# Mutating an antibody against a Fromanvirus minor tail protein

The target, a minor tail protein from Fromanvirus or possibly one domain of it: MEEYDFALRYEGRMEPEGPWIEVLVPATSLEEAQAGYDLSLPTMEGNENLRNLEVVYTPKIKWSVWPQ

The starting antibody Fv, with its heavy and light variable domains: VH: EVQLLESGGGLEQPGGSLRLSCVVSGFTISDFHMNWVRQAPGKGLEWVAIIPKGTNNRYHADSVKGRFTISRDDSKNTLFLQMNNLRAEDTAVYYCTTGGFGTGDDYYDFWGQGTLVTVSS VL: DIVMTQSPLSLPVSPGEPASISCRSTQSLLLLFEEHLDWYLQKPGQSPQLLIYLASKRYSGVPDRFSGSGSGTYFTLKISRVEAEDFGVYYCVQTVQLPFTFGQGTKLEIK

This is the structural model for those sequences.
Amino acid sequence: MEEYDFALRYEGRMEPEGPWIEVLVPATSLEEAQAGYDLSLPTMEGNENLRNLEVVYTPKIKWSVWPQ
Amino acid sequence: EVQLLESGGGLEQPGGSLRLSCVVSGFTISDFHMNWVRQAPGKGLEWVAIIPKGTNNRYHADSVKGRFTISRDDSKNTLFLQMNNLRAEDTAVYYCTTGGFGTGDDYYDFWGQGTLVTVSS
Amino acid sequence: DIVMTQSPLSLPVSPGEPASISCRSTQSLLLLFEEHLDWYLQKPGQSPQLLIYLASKRYSGVPDRFSGSGSGTYFTLKISRVEAEDFGVYYCVQTVQLPFTFGQGTKLEIK
């Protein structure tokens, strides 16, 4: 059972001097996120308008009952 | 000249095993995304497995996960598919292919002619 | 998994007529500012061959009568004037995430 949510994260810009935009692509598992990274990484090397490709994660949200 | 030559297909019983080979000439397989794609008789195309360019990571379709294993021998420039615990639904022509993955000028469309795997009782 | 749905599944056409094939995905195919949708033709008895990659780019050697368009979840392949060598089964495929998934195919056949 996974204790985390995973995503593929990168930054892109529409033009060479434009602002960088962060993009988060949710994944259903670490394997899916890693596969996305592996497929995307070679593309990054040839494009100056893309950067900071990473697999990222966060603990799953846990809700607690508010004490009355 | 680019060639992808699949072999190892044939007739097997359910529960049996086969090993497919794809011998490549004209390019270095570790420089490309290398896939297996299959096509059941009279049906459409189904992706089976990939080793992404520049990695030793292997990814498989859920329908074959745990039964099939993609692998690569760089010294022989050969891609393999080890197929264990075969089922009737695995009956298909199996293609070795780069697919058309990538961006810009990196798109290369190389396919073998395919090798037929038949699984029947 | 991303489901790819092609329409129509069979397309009878006379040579010289235009043809249009659509492909719809259950989620966006946008990644790295590209639409990860490719079009293939499989002629009888042959391996698939790439026509269009990244939604709209013609692969090397593909005639300019083939064009692709679309974004997000809806994509179209058009043939401006069908030639004899164009008959066969056309597939779209998404390559935005694993598993890569193909449409069901559209059989372009002589009317």
């Amino acid at each position: 059972m996974e204790e985390y949510d995973f995503a593929l994260r990168y930054e892109g810009r529409m033009e060479p001097e434009g602002p960088w935009i962060e993009v988060l692509v949710p994944a259903t598992s670490l394997e899916e996120a890693q596969a996305g990274y592996d497929l995307s990484l070679p593309t990054m090397e040839g494009n100056e308008n893309l950067r900071n490709l990473e697999v990222v994660y966060t603990p799953k949200i846990k809700w607690s009952v508010w004490p009355q | 000249e680019v060639q992808l030559l699949e072999s190892g297909g044939g007739l097997e019983q359910p529960g049996g095993s086969l090993r497919l080979s794809c011998v490549v000439s004209g390019f270095t397989i570790s420089d490309f995304h290398m896939n297996w794609v299959r096509q059941a008789p009279g049906k459409g195309l189904e992706w089976v497995a990939i080793i992404p360019k520049g990695t030793n990571n292997r990814y498989h379709a859920d329908s074959v996960k745990g039964r099939f294993t993609i692998s690569r021998d760089d010294s022989k420039n050969t891609l393999f598919l080890q197929m264990n615990n075969l089922r009737a639904e695995d009956t298909a022509v199996y293609y070795c292919t780069t697919g058309g993955f990538g961006t810009g000028d990196d798109y290369y469309d190389f396919w073998g002619q395919g090798t037929l795997v038949t699984v029947s009782s | 998994d991303i489901v790819m749905t092609q329409s129509p599944l069979s397309l009878p056409v006379s040579p010289g007529e235009p043809a249009s094939i659509s492909c719809r995905s259950t989620q966006s195919l946008l990644l790295l500012f590209e639409e990860h949708l490719d079009w293939y033709l499989q002629k009888p008895g042959q391996s698939p061959q790439l026509l269009i990659y990244l939604a709209s780019k013609r692969y090397s050697g593909v005639p300019d009568r083939f064009s692709g368009s679309g974004s997000g979840t809806y994509f179209t392949l058009k043939i401006s004037r069908v030639e004899a060598e164009d008959f066969g089964v056309y597939y779209c495929v998404q390559t935005v995430q694993l598993p890569f998934t193909f449409g069901q195919g559209t059989k372009l056949e002589i009317k």

The site combined a helical stretch of the target, including Ala35, Asp38, Leu39 and Thr43, with strand and loop residues such as Tyr10, Met14 and Leu50. Heavy CDR2 sat over Asp38, light CDR3 covered Leu39, and light CDR1 reached toward Tyr10.

Antibody residues are labelled heavy or light here, and all others belong to the target. Numbering is sequential along each chain. Nothing was measured at the bench: every structure and every effect on binding was computed.

Step 1. Light L31H replaced a CDR1 leucine that only grazed Tyr10, Val25 and Ser40. The predicted outcome was a more stable complex, and the variant became the working design. Light His31 formed a hydrogen bond with Ser40, and heavy Tyr59 gained one to the backbone of Ala35. A polar ring probably suited the serine hydroxyl better than leucine had.

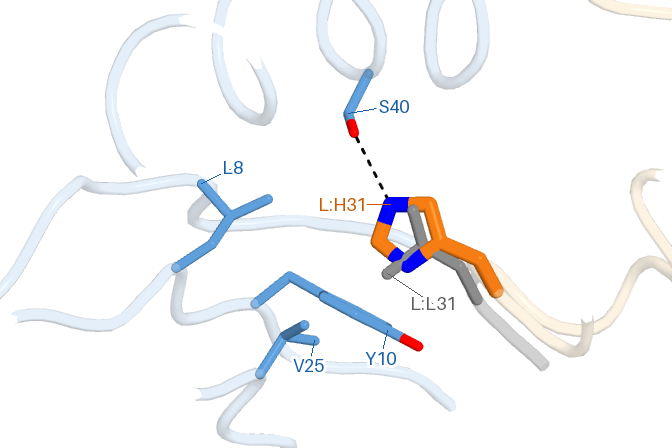
Light L31H, with the old side chain in gray, the new one in orange, and target residues Leu8, Tyr10, Val25 and Ser40 in blue. Each close-up shows one of several predicted models, with close polar atoms joined by dashes; the description keeps to bonds found in a majority of the models.

Step 2. Heavy D106L removed a CDR3 aspartate near the like-charged Glu45, while light H31Y replaced the histidine bonded to Ser40. The pair was predicted to disfavor complex formation and was dropped. Heavy Leu106 only brushed Pro42 and Thr43. Light Tyr31 kept the hydrogen bond and packed against Tyr10, Val25 and Ser40, but light Leu32 lost its packing against Ser40. The larger ring may have crowded its neighbor, though either mutation could have been responsible.

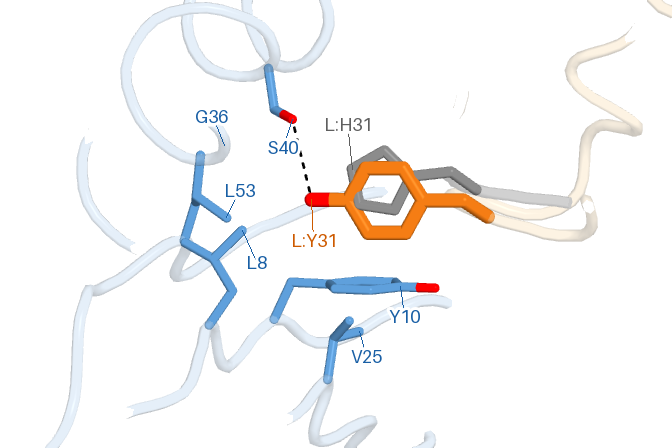
Light H31Y among target residues including Tyr10, Val25 and Ser40.

Step 3. Heavy P52D changed a CDR2 proline resting on Asp38, and light L98Y changed a CDR3 leucine lying against Ala35 and Leu39. With both, the modelled complex seemed far more loosely bound, and neither was kept. The antibody could not be placed reliably, so its new contacts were unknown. Repulsion from Asp38 or excess bulk against the helix could each have contributed.

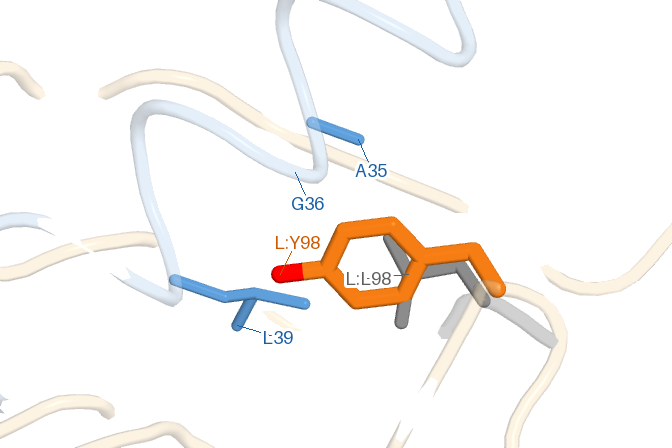
Light L98Y, laid onto the earlier design's pose, with target Ala35, Gly36 and Leu39.

Step 4. Heavy Y59F took the hydroxyl off a CDR2 tyrosine that packed against Glu31, Ala35 and Asp38, and hydrogen-bonded to Asp38 and the Ala35 backbone. Predicted affinity was lower than the working design's, so the tyrosine stayed. Heavy Phe59 kept the packing and even reached Gln34, but made neither hydrogen bond. This lone mutation suggested that the hydroxyl supplied something the ring could not.

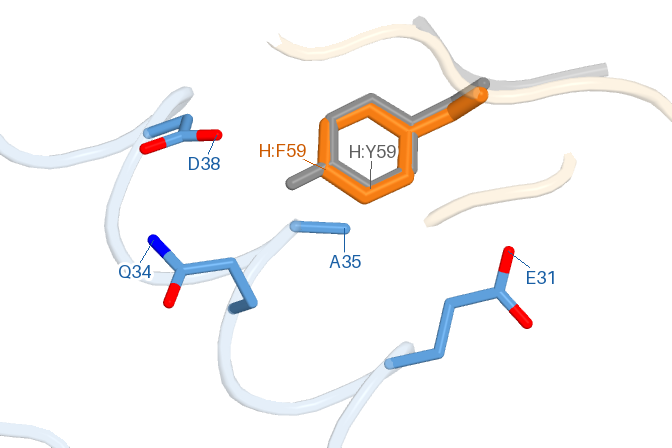
Heavy Y59F beside target Glu31, Gln34, Ala35 and Asp38.

Step 5. Heavy I50V shortened a CDR2 residue at the fringe of Leu39. Light L32F replaced a CDR1 leucine nestled among Tyr10, Ser40, Thr43, Met44 and Leu50, its backbone hydrogen-bonded to Tyr10. The computed outcome was a less stable complex, and both were discarded. Heavy Val50 still skimmed Leu39, while light Phe32 kept the old contacts and added Leu53. New hydrogen bonds appeared elsewhere, but those from light His31 to Ser40 and heavy Tyr59 to Ala35 vanished. Accommodating the ring may have shifted the interface.

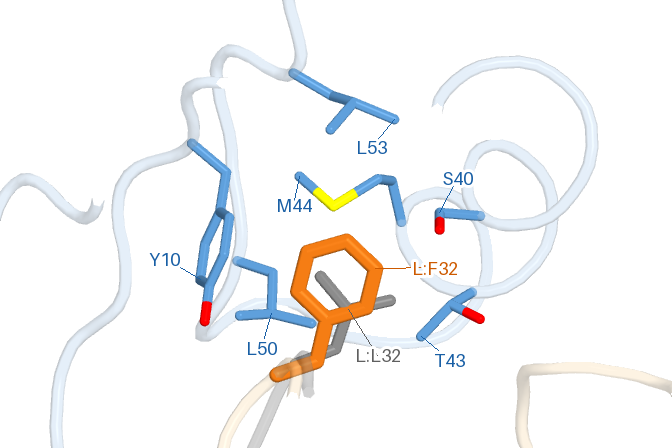
Light L32F with target Tyr10, Ser40, Thr43, Met44, Leu50 and Leu53.

Step 6. Heavy G102V changed a CDR3 glycine that grazed Thr43, and light H36F changed a CDR1 histidine with no lasting target contact. Together they were predicted to favor complex formation, and both joined the working design. Each new side chain touched Thr43 only lightly, so the contacts did not explain the gain or show which mutation produced it.

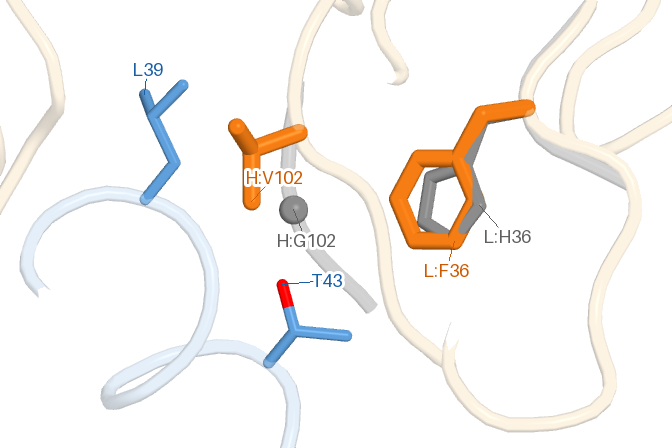
Heavy G102V and light H36F near target Leu39 and Thr43.

Step 7. Heavy Y59D replaced the tyrosine bonded to Ala35 and Asp38, while light F33Y added a hydroxyl to a CDR1 ring lying on Gly12, Arg13, Met14 and Leu50. With these, the predicted complex seemed much more loosely bound, and the pair was rejected. No dependable pose emerged. Losing the heavy Tyr59 ring and putting an acid near Glu31 and Asp38 was a plausible cause, although light F33Y was never tested alone.

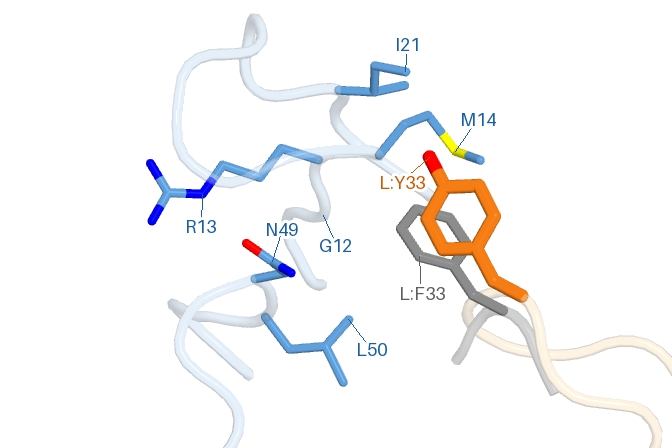
Light F33Y, superimposed on the earlier design's pose, with target residues including Gly12, Arg13, Met14 and Leu50.

Step 8. Heavy N57R replaced a CDR2 asparagine hydrogen-bonded to Asp38, and light Q97R replaced a CDR3 glutamine without a consistent target partner. The variant's predicted affinity was higher, making it the working design. Heavy Arg57 formed a salt bridge with Asp38 and packed against Gln34, whereas light Arg97 just brushed Val25 and Glu32. Heavy Lys53 also gained a salt bridge to Glu45, and light Phe36 settled against Thr43. Added positive charge probably suited this acidic surface, though the two arginines' contributions could not be separated.

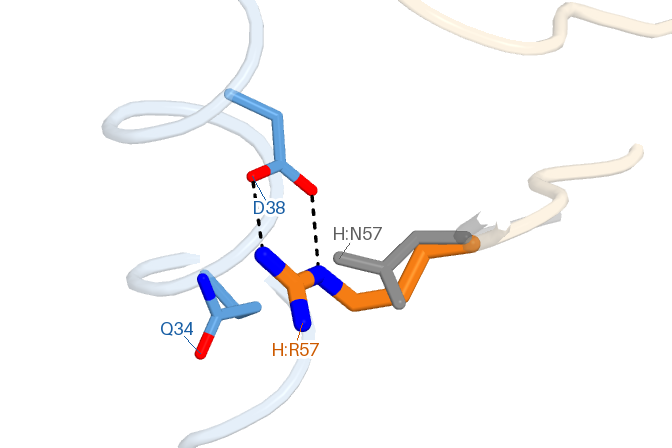
Heavy N57R with target Gln34 and Asp38.

Step 9. Light L32I reshaped the leucine bonded through its backbone to Tyr10, and light F36Y altered the ring resting on Thr43. In the prediction they disfavored complex formation, so neither was retained. Light Ile32 lost the Tyr10 hydrogen bond and the Ser40 packing, light Tyr36 hardly reached Thr43, and the salt bridge from heavy Lys53 disappeared. Isoleucine branches closer to the backbone and may have disturbed the loop, but the added hydroxyl could also have mattered.

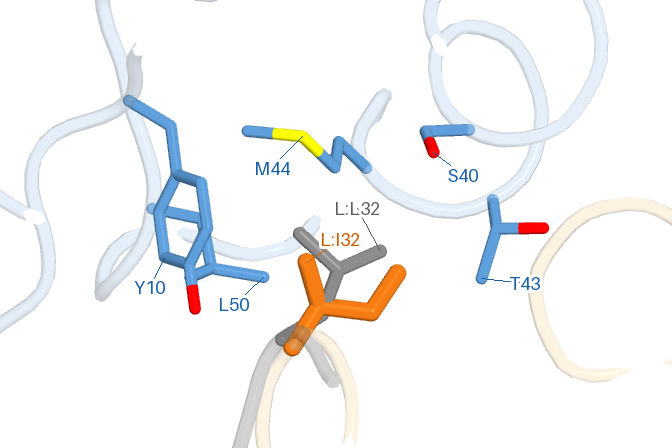
Light L32I among target Tyr10, Ser40, Thr43, Met44 and Leu50.

Step 10. Heavy P52E replaced the proline against Asp38, and light F36Y again changed the ring against Thr43. With this pair, the computed complex seemed far more loosely bound, and the working design stood. The pose was too uncertain to read contacts from. As in step 3, an acid introduced beside Asp38 made repulsion a reasonable suspect, as was the loss of proline's rigidity.

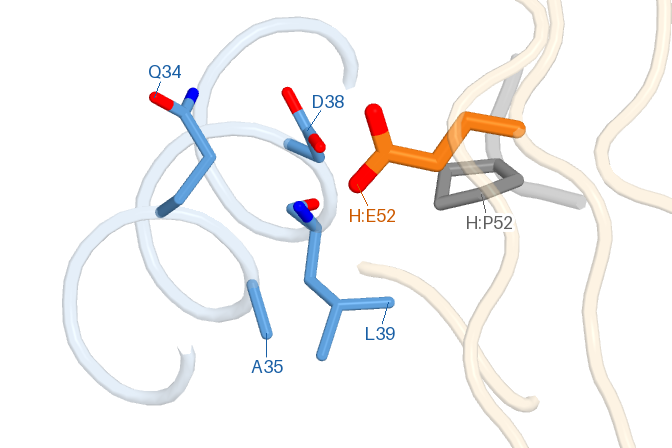
Heavy P52E, laid onto the earlier design's pose, with target Gln34, Ala35, Asp38 and Leu39.

Step 11. Light R97A trimmed the arginine skimming Val25 and Glu32, and light F100G removed a CDR3 ring packed against Leu39. Predicted affinity was far below the working design's, and both were dropped. Neither new residue held any contact with the target. Uncovering the hydrophobic Leu39 probably hurt, though lost charge or a more flexible loop may have contributed.

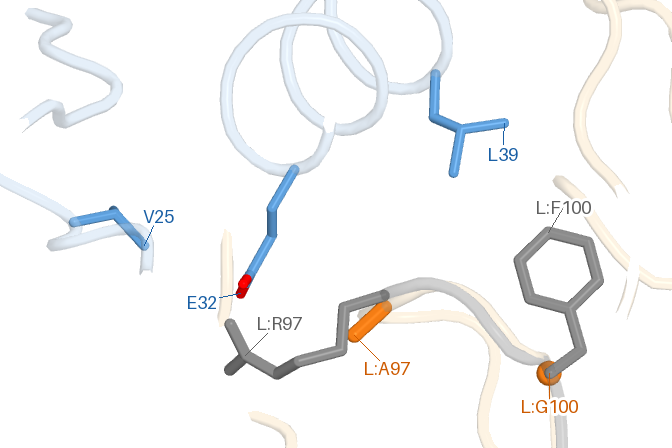
Light R97A and light F100G with target Val25, Glu32 and Leu39.

Step 12. Light L32T changed the leucine seated between Tyr10 and the helix, while light L98W enlarged the one on Ala35 and Leu39. The modelled outcome was a destabilized complex, so neither went forward. Light Thr32 kept its backbone hydrogen bond but no longer packed against Ser40 or Thr43, and light Trp98 made only glancing contact. Poorer fit at either position apparently outweighed a new salt bridge from light Arg97 to Glu32.

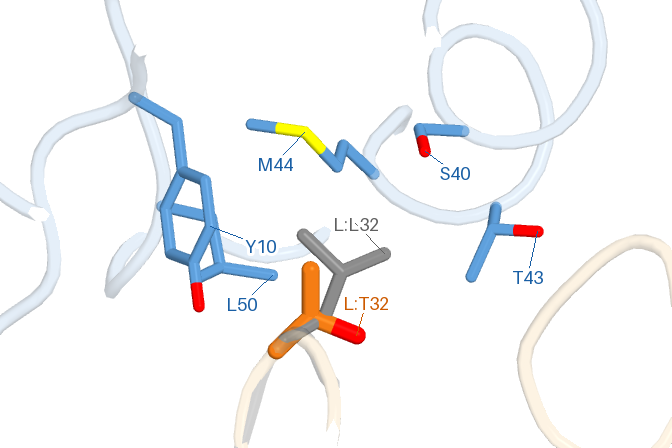
Light L32T with target Tyr10, Ser40, Thr43, Met44 and Leu50.

Step 13. Heavy P52D again replaced the proline on Asp38, this time with light F33P, which removed the ring covering Gly12, Arg13, Met14 and Leu50. The combination was predicted to strongly disfavor complex formation and was set aside. It gave no trustworthy pose, like the other variants with an acid at heavy position 52. Repulsion fitted that pattern, but the new proline could also have distorted light CDR1.

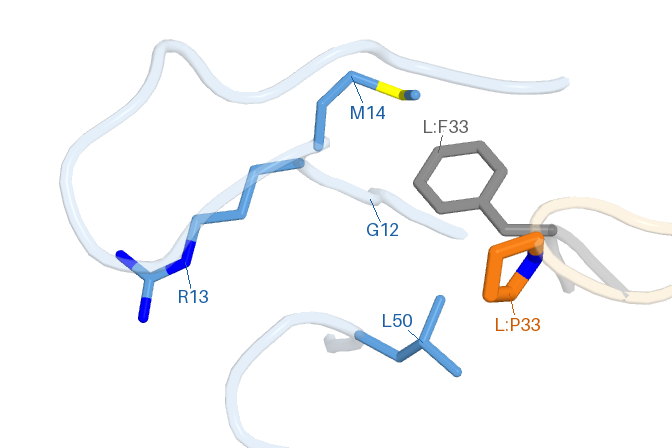
Light F33P, superimposed on the earlier design's pose, with target Gly12, Arg13, Met14 and Leu50.

Step 14. Heavy S30N changed a CDR1 serine that made no persistent contact with the target. With it, the modelled complex seemed about as tightly bound, and the serine was kept. Heavy Asn30 found no partner either, which probably explained the result. A backbone hydrogen bond between heavy Gly104 and Pro42 disappeared at no evident cost.

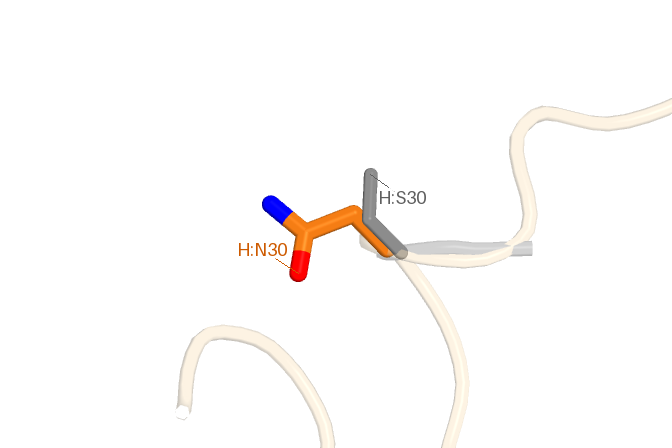
Heavy S30N, with no target residue close enough to draw.

Step 15. Light T95I changed a CDR3 threonine that also lacked a regular target contact. Predicted affinity was about the same as the working design's, and the mutation was not adopted. Light Ile95 stayed out of contact too, probably leaving it little influence. Heavy Tyr59 gained a hydrogen bond to the Gln34 backbone, while heavy Gly104 lost its bond to Pro42.

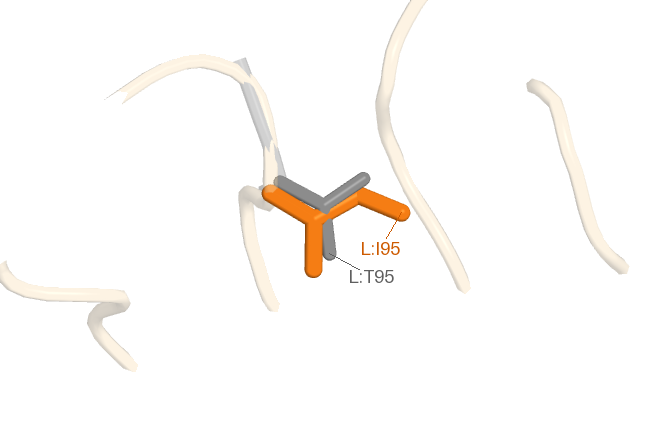
Light T95I, with no target residue near enough to show.

The best design overall came from step 8 and carried heavy N57R and G102V with light L31H, H36F and Q97R. It was predicted to bind far better than the start, with moderate confidence in the modelled interface.

Its sequence: VH: EVQLLESGGGLEQPGGSLRLSCVVSGFTISDFHMNWVRQAPGKGLEWVAIIPKGTNRRYHADSVKGRFTISRDDSKNTLFLQMNNLRAEDTAVYYCTTGGFVTGDDYYDFWGQGTLVTVSS VL: DIVMTQSPLSLPVSPGEPASISCRSTQSLLHLFEEFLDWYLQKPGQSPQLLIYLASKRYSGVPDRFSGSGSGTYFTLKISRVEAEDFGVYYCVQTVRLPFTFGQGTKLEIK

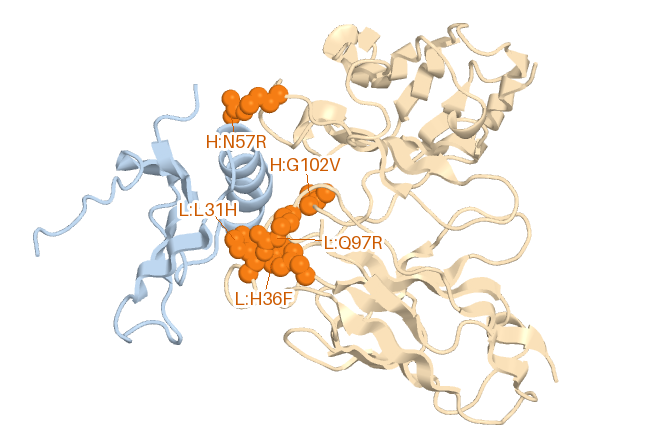
The whole final complex, with the target in pale blue, the antibody in pale orange, and side chains that differ from the start as orange spheres.

Around the target's acidic residues, the predictions favored positive charge and hydrogen bond donors: heavy Arg57 and the hydroxyl of heavy Tyr59 at Asp38, and heavy Lys53 at Glu45. They favored hydrophobic cover for Leu39 from light Leu98 and light Phe100. In light CDR1, they preferred a hydrogen-bonding histidine at 31 and leucine at 32, with phenylalanines at 33 and 36 resting on the Met14 patch and Thr43.

They argued against removing the heavy Tyr59 hydroxyl. On the less certain evidence of paired mutations, they also disfavored acids at heavy 52 or 59, large aromatics at light 31 or 98, reshaping light Leu32, and replacing the phenylalanines at light 33, 36 or 100.